# A nanobody at a histidine on a phage tail fibre domain

A histidine sits on one strand of our target, with an arginine and a lysine on a nearby strand and a short loop carrying an aspartate close by. The target is a phage tail fibre protein N-terminal domain-containing protein from Paenibacillus, and the binder is a nanobody. Nothing here comes from experiment: structures and binding effects alike are computational predictions.

Target sequence: MATARTKVYREKLARAAAGIDPMVKITHIGIGTGGADASGVPKSLTGDETGLFNEVFRKEVRTIMPEPTRVRYSLSVQAKNDGLAGTGINEVALFDADGALAAIKTTTTKNLEATDELEFDFDALF

Starting nanobody: EVQLVESGGGLVQPGGSLRLSCAASGFDFSDYLMSWVRQAPGKGLEWIGVIGYLGRAKYNPSLKSLVTISRDNSKNTLYLQMNSLRAEDTATYYCARVGPGSYGYSISGLDIWGQGTTVTVSS

The two are predicted to dock like this:
């Protein structure tokens, strides 16, 4: 598994912390099928990524705080109803209110069956 | 069926104002960046701007003082407010959806287009 906050998002955080710009909210979470190579190995990340390698679904986040400095961004999927049956999910990404990629992780492939109802999480530590 | 329908075009005098609307259907509007593009008679497409999920917009620098993009996610509607209109603003104005993996800063990243609405600025 690989994970990265993007350079663009880190710059936005720094500018917000310095009081130069207002904080840009994470609003959307997406999943895709392009996060692993042909051998099933998760792709490495540089922080210069601009999107999911092959996005198949994006939706408004649900947000909870499991701990005072941890934010959990969540995506609930009903594979049949969301048109995702038969797809192999191996990447998850966070997008800010401007639509820019804020963070991405790549994983081994999880194959979705039509009856699957599941949750993809992305935790951000602060 | 995914659809974008522009409205609000027409004849307006120089110095006038006009608000265009774009009704979206067939997709989860609030989950997409949206864009406006225009095409003056005999000219190429000119990108106007893009609007984020929460309503923050970015604009073509040459048009920034003349236009305001807004959205109402509860009504699935995109808006273009135009002020101090000039004859050179005569064009067909298109609403467009930004496709997955695009930032909306490029016309080539726009995957669904409306039919356009014509604005004529003339005395």
């Amino acid at each position: 598994m690989a994970t990265a906050r993007t350079k663009v998002y880190r710059e936005k955080l720094a500018r917000a912390a310095a009081g130069i710009d207002p904080m840009v909210k994470i609003t959307h979470i997406g999943i895709g099928t392009g996060g692993a190579d042909a051998s099933g190995v998760p792709k490495s990340l540089t922080g210069d990524e601009t999107g999911l390698f092959n996005e198949v679904f994006r939706k408004e986040v649900r947000t909870i705080m499991p701990e005072p400095t941890r934010v959990r961004y969540s995506l609930s999927v009903q594979a049949k109803n969301d048109g995702l049956a038969g797809t192999g999910i191996n990447e998850v990404a966070l997008f800010d209110a401007d639509g820019a990629l804020a963070a991405i992780k790549t994983t081994t492939t999880k194959n979705l069956e039509a009856t699957d109802e599941l949750e993809f999480d992305f935790d951000a530590l602060f | 069926e995914v659809q974008l329908v522009e409205s609000g075009g027409g004849l307006v005098q120089p110095g006038g104002s006009l608000r265009l609307s774009c009704a979206a259907s067939g997709f989860d509007f609030s989950d997409y960046l949206m864009s406006w593009v225009r095409q003056a008679p005999g000219k190429g497409l000119e990108w106007i701007g893009v609007i984020g999920y929460l309503g923050r917009a970015k604009y073509n620098p040459s048009l920034k003082s003349l236009v305001t993009i807004s959205r109402d996610n509860s009504k699935n509607t995109l808006y273009l407010q135009m002020n101090s209109l000039r004859a050179e603003d005569t064009a067909t104005y298109y609403c467009a959806r930004v496709g997955p993996g695009s930032y909306g800063y490029s016309i080539s990243g726009l995957d669904i287009w409306g039919q356009g609405t014509t604005v004529t600025v003339s005395s």

Residues are numbered sequentially along each chain, without an antibody numbering scheme. Each candidate makes one replacement in the reference, meaning the best design so far, and is compared with it.

## CDR3 and the target's loops

Does Y103R, in the nanobody's CDR3 loop, make it a less effective binder in the model?

Result: No, it is predicted to be more effective, and this candidate becomes the reference. Tyr103 rests against target Thr50 and hydrogen-bonds to its side chain and backbone. Arg103 gives that up and lies against target Ala100. A positive charge may suit this loop, which carries the acidic Asp98, but the contacts alone do not explain the gain.

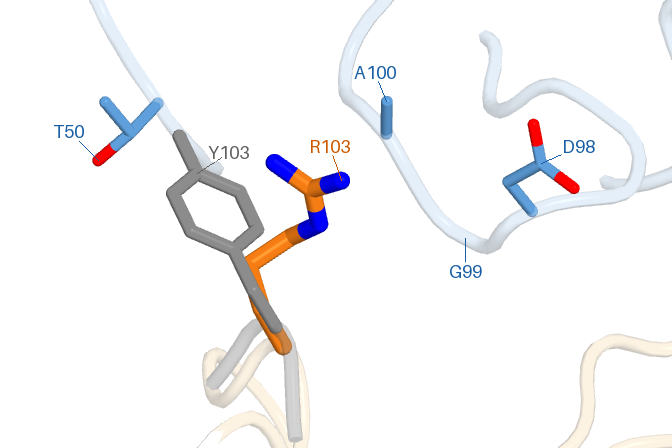
Y103R beside target Thr50, Asp98, Gly99 and Ala100, with the old side chain gray, the new one orange and target residues blue. Here and below, any dashes link polar atoms that lie close in one sampled model; a bond that most other predictions lack is treated as absent in the text.

## CDR1 and CDR2 around the histidine

Does Y53Q, in CDR2, leave predicted binding intact?

Result: No, it severely impairs modelled binding. Tyr53 fits against target His28, Ala97 and Gly99, hydrogen-bonds to Arg58, and shares a backbone hydrogen bond with Ala97. With glutamine, the nanobody cannot be placed reliably. A flexible amide probably cannot fill the space of the ring.

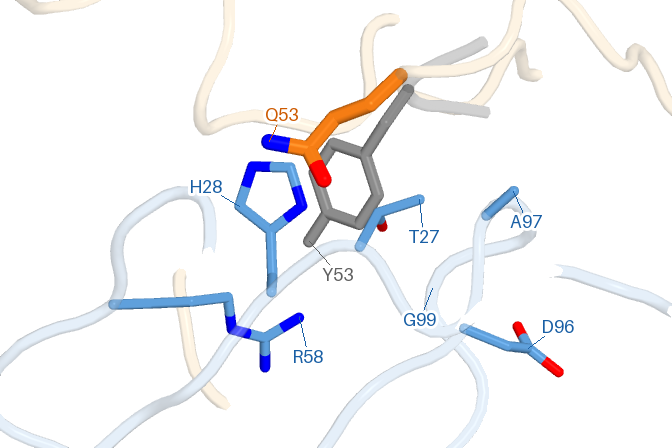
Y53Q laid onto the reference pose, near target His28, Arg58, Ala97 and Gly99.

Is predicted binding better after D31I, in CDR1, or not?

Result: It is not; the prediction is far worse. Asp31 lies against target His28 and Lys59, forming a hydrogen bond with the first and a salt bridge with the second. It also hydrogen-bonds to the backbone of target Glu60, despite their like charges. Isoleucine removes that repulsion but offers no polar group, which may be why no dependable complex emerges.

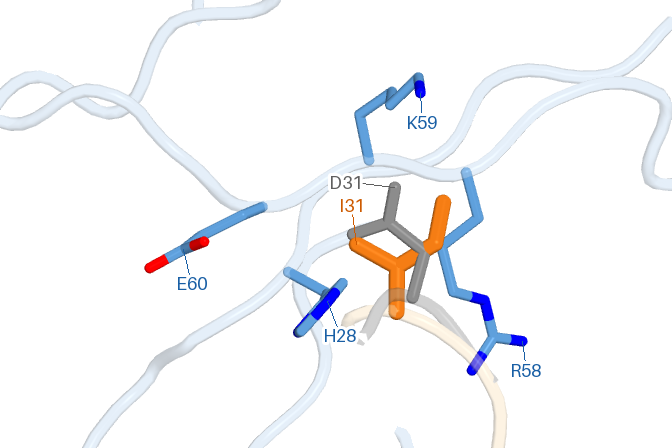
D31I overlaid on the reference pose, with target His28, Lys59 and Glu60.

Does L33N, also in CDR1, do anything to modelled binding at all?

Result: Yes, it is predicted to weaken it greatly. Leu33 covers target Gly99, where the lack of a side chain lets a nonpolar group approach the backbone. Asparagine is shorter in reach and polar, so it plausibly makes a poor cover. The candidate's position on the target is uncertain.

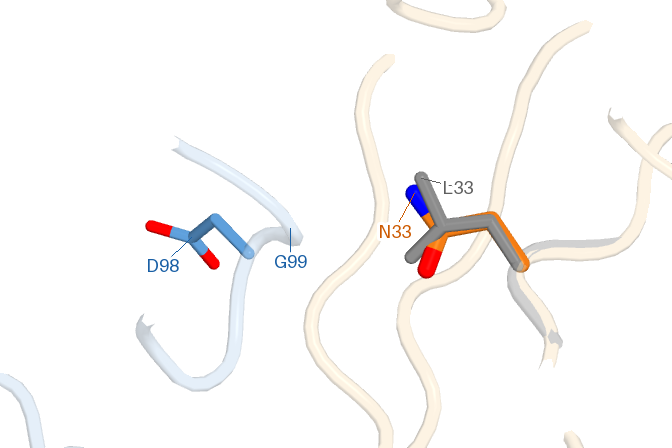
L33N laid onto the reference pose, beside target Asp98 and Gly99.

Does the CDR1 variant D28T retain less predicted affinity than the reference?

Result: No, it is computed to retain about the same, and the reference keeps Asp28. That aspartate forms a salt bridge with target Lys59, whereas threonine makes no lasting contact. The bridge from binder Asp31 to Lys59 disappears too, suggesting that pairing with this lysine contributes little overall.

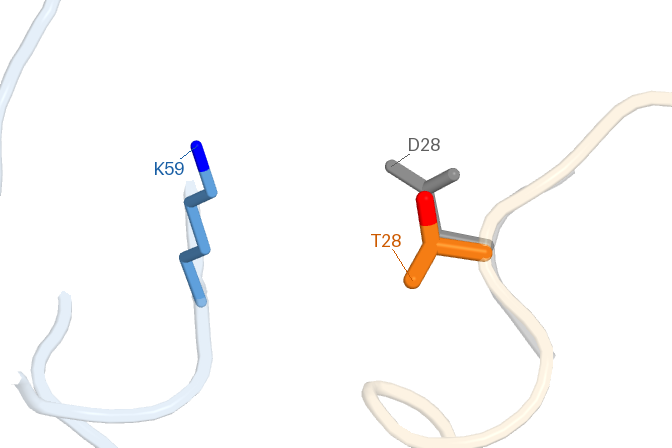
D28T beside target Lys59.

Does predicted binding rise after G52H, in CDR2?

Result: No, it falls steeply in the model. Gly52 only grazes target Ala97 and Asp98, and with histidine there is no trustworthy bound arrangement. The ring may crowd that target loop, or CDR2 may need a backbone shape that favors glycine.

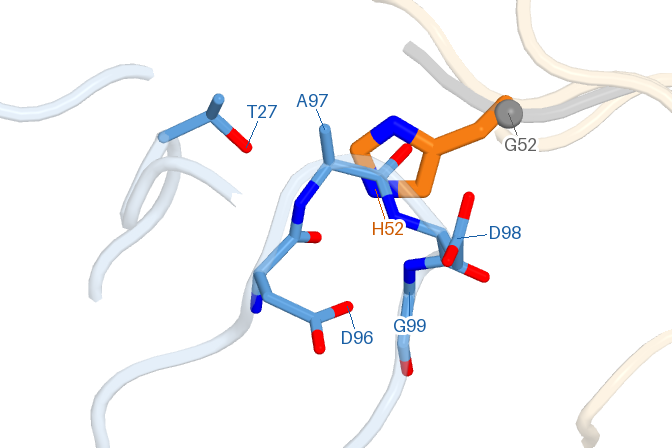
G52H superimposed on the reference pose, near target Ala97, Asp98 and Gly99.

Does Y53F render the nanobody less effective at binding in the model?

Result: Yes, it is predicted to be much less effective. Phenylalanine keeps the ring that meets target His28, Ala97 and Gly99, yet the nanobody finds no convincing placement. Only the hydroxyl is missing, which points to the hydrogen bond with target Arg58 as important.

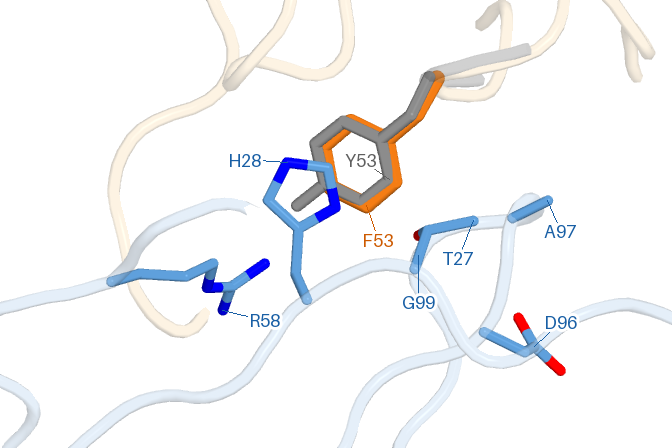
Y53F among target His28, Arg58, Ala97 and Gly99.

Does D31Q leave modelled binding intact?

Result: No, it is expected to impair it badly. Glutamine could in principle hydrogen-bond to target His28 or the Glu60 backbone, as Asp31 does, but the model cannot settle on a complex. The extra length, the lost charge or both may be responsible.

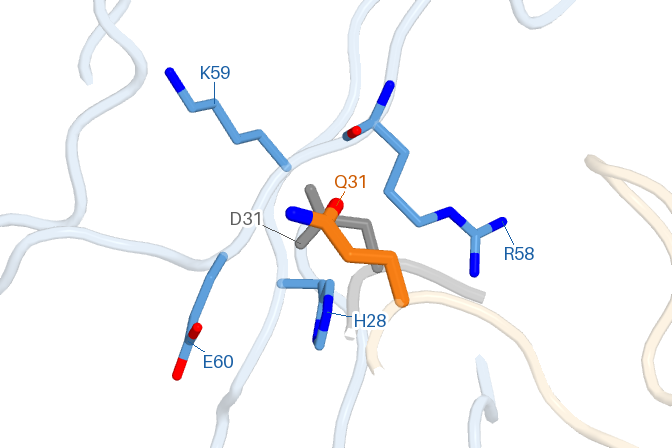
D31Q beside target His28, Lys59 and Glu60.

Is computed binding better after Y53D, or not?

Result: No, it is predicted to be much worse. Aspartate might seem a natural partner for target Arg58, but no reliable binding geometry appears. It is probably too short to reach as tyrosine does, and it has no ring to lay against target His28.

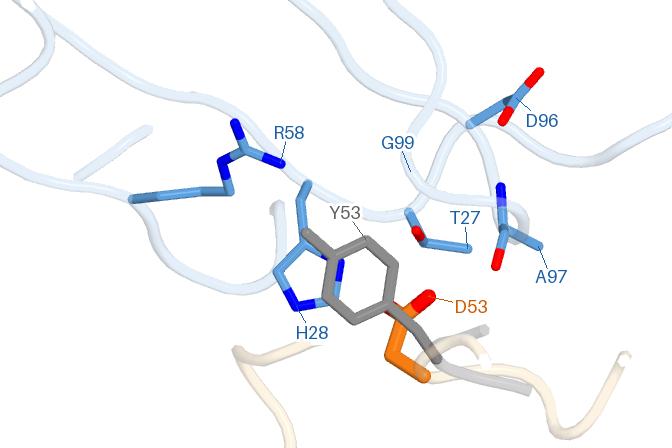
Y53D laid onto the reference pose, with target His28, Arg58, Asp96 and Ala97.

Does D31Y have any effect on predicted binding?

Result: Yes, it sharply weakens modelled binding and leaves the nanobody's placement in doubt. Tyrosine is bulky and neutral where Asp31 fits closely against target His28 and Lys59. Together with isoleucine and glutamine, it suggests that this spot needs a short, charged hydrogen-bond acceptor.

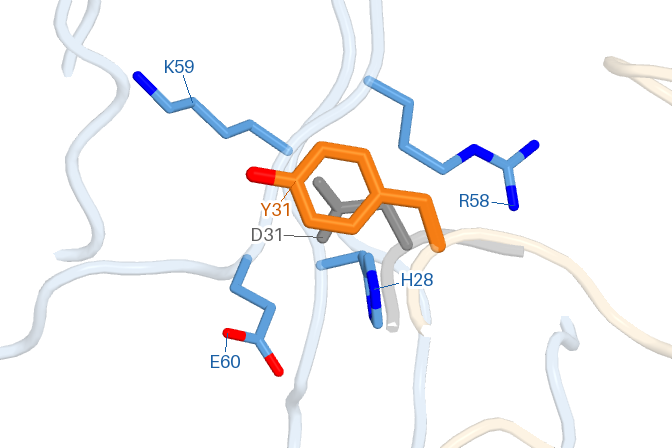
D31Y near target His28, Arg58, Lys59 and Glu60.

Does the CDR2 variant R56Y retain less computed affinity than the reference?

Result: Yes, it is predicted to retain far less. Arg56 forms a salt bridge with target Asp98, which neutral tyrosine cannot reproduce, and the candidate has no well-defined place on the target. This charge pair appears to matter more than those at target Lys59.

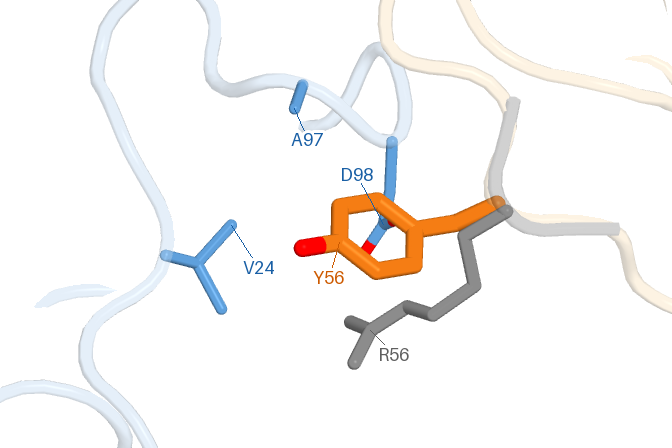
R56Y overlaid on the reference pose, beside target Val24, Ala97 and Asp98.

## CDR3 and CDR2 along the target's strands

Does predicted binding rise after P100F, in CDR3?

Result: Yes, it rises in the model, and this candidate, which also carries Arg103, becomes the reference. Pro100 just brushes target Glu55, while Phe100 spreads over Glu55, Phe57 and Arg58. Binder Arg103 also gains hydrogen bonds to the backbone of target Asp98 and Gly99, and rests against Gly99. The benefit may come from both the broad ring and a resettling of CDR3 without proline's constraint.

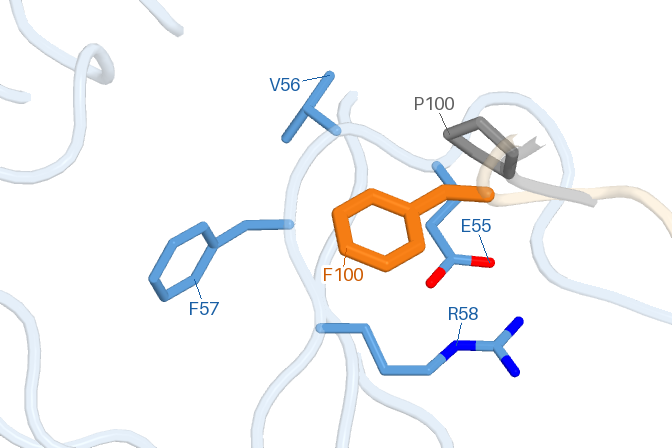
P100F beside target Glu55, Val56, Phe57 and Arg58.

Does L54F, in CDR2, make the modelled nanobody a less effective binder?

Result: Yes, far less effective, by prediction. Leu54 nestles against target Lys25, Thr27 and Ala97, whereas phenylalanine merely skims Ala97. The hydrogen bond from the backbone of binder Ser30 to target His28 is lost, as are those from Arg103 to the target's Asp98 and Gly99. The larger ring seems to fit poorly and disturb the wider interface.

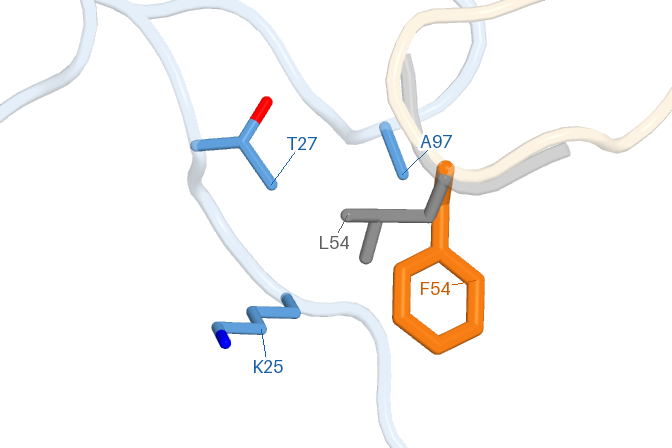
L54F with target Lys25, Thr27 and Ala97.

Does F100Y leave predicted binding intact?

Result: Yes, modelled binding is essentially untouched, and the reference keeps Phe100. Tyrosine preserves the contacts with target Glu55, Phe57 and Arg58, reaches Val56, and adds a hydrogen bond to the Arg58 backbone. That bond may only repay the cost of taking the hydroxyl out of water.

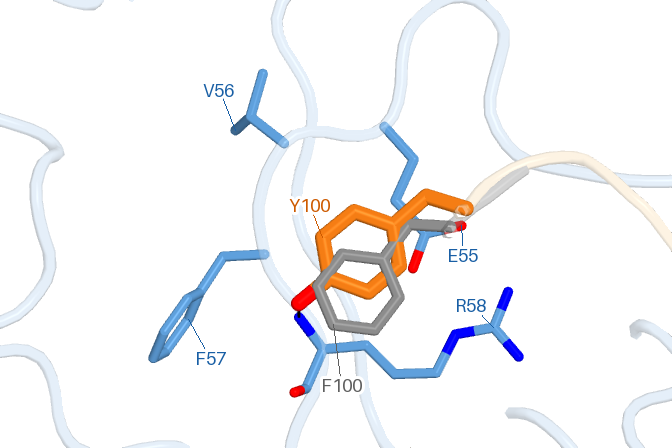
F100Y alongside target Glu55, Val56, Phe57 and Arg58.

Is predicted binding better after Y53T, or not?

Result: It is not; it is computed to be far worse, with no credible placement on the target. Threonine has a hydroxyl, but on so short a side chain it is unlikely to reach target Arg58 or cover His28 as Tyr53 does.

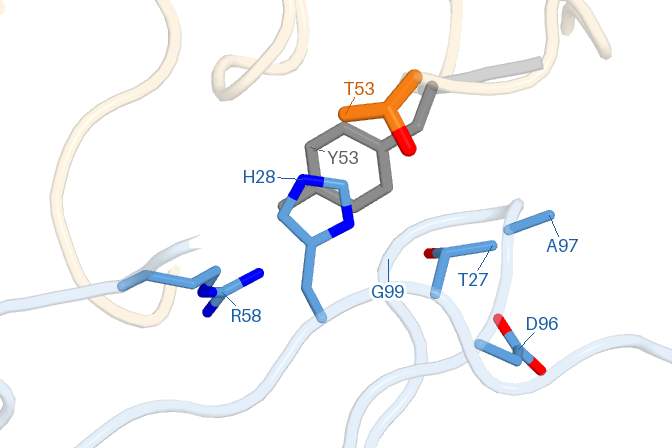
Y53T laid onto the reference pose, near target His28, Arg58, Ala97 and Gly99.

Does Y53W do anything to computed binding at all?

Result: Yes, it is predicted to weaken it drastically, and the bound arrangement becomes uncertain. Tryptophan is aromatic, but it lacks tyrosine's hydroxyl for target Arg58 and may be too wide for the space by His28, Ala97 and Gly99.

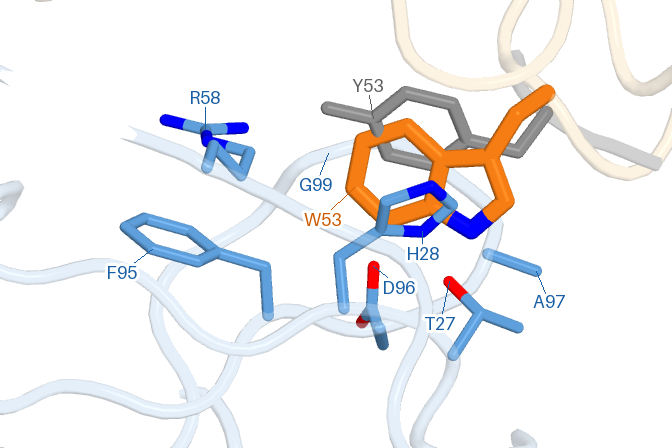
Y53W superimposed on the reference pose, with target His28, Arg58, Phe95, Ala97 and Gly99.

## The whole interface

The best design overall is Y103R+P100F. It is predicted to bind far better than the starting nanobody, although confidence in its modelled interface is only moderate.

Final nanobody: EVQLVESGGGLVQPGGSLRLSCAASGFDFSDYLMSWVRQAPGKGLEWIGVIGYLGRAKYNPSLKSLVTISRDNSKNTLYLQMNSLRAEDTATYYCARVGFGSRGYSISGLDIWGQGTTVTVSS

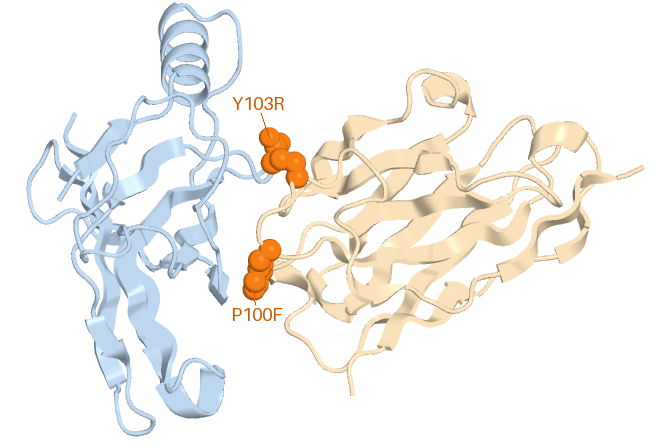
The final complex, with the target pale blue, the nanobody pale orange and the side chains of Y103R+P100F as orange spheres.

The predictions favor a binder centered on Tyr53 and Asp31, both against target His28. Position 53 appears to need ring and hydroxyl together, since glutamine, phenylalanine, aspartate, threonine and tryptophan all fare much worse. Position 31 favors compact, acidic aspartate over the neutral side chains tried.

Around that center, the predictions favor leucine at 33 over target Gly99, leucine at 54 against target Lys25, Thr27 and Ala97, and arginine at 56 opposite target Asp98. They argue against a polar residue at 33, bulk in place of Gly52, and aromatic rings at 54 or 56, though each warning rests on a single replacement. Binder position 28 tolerates losing its charge.

In CDR3, the predictions favor an aromatic ring at 100, either phenylalanine or tyrosine, lying across target Glu55, Phe57 and Arg58, and an arginine at 103 that reaches the backbone of the target's Asp98 and Gly99.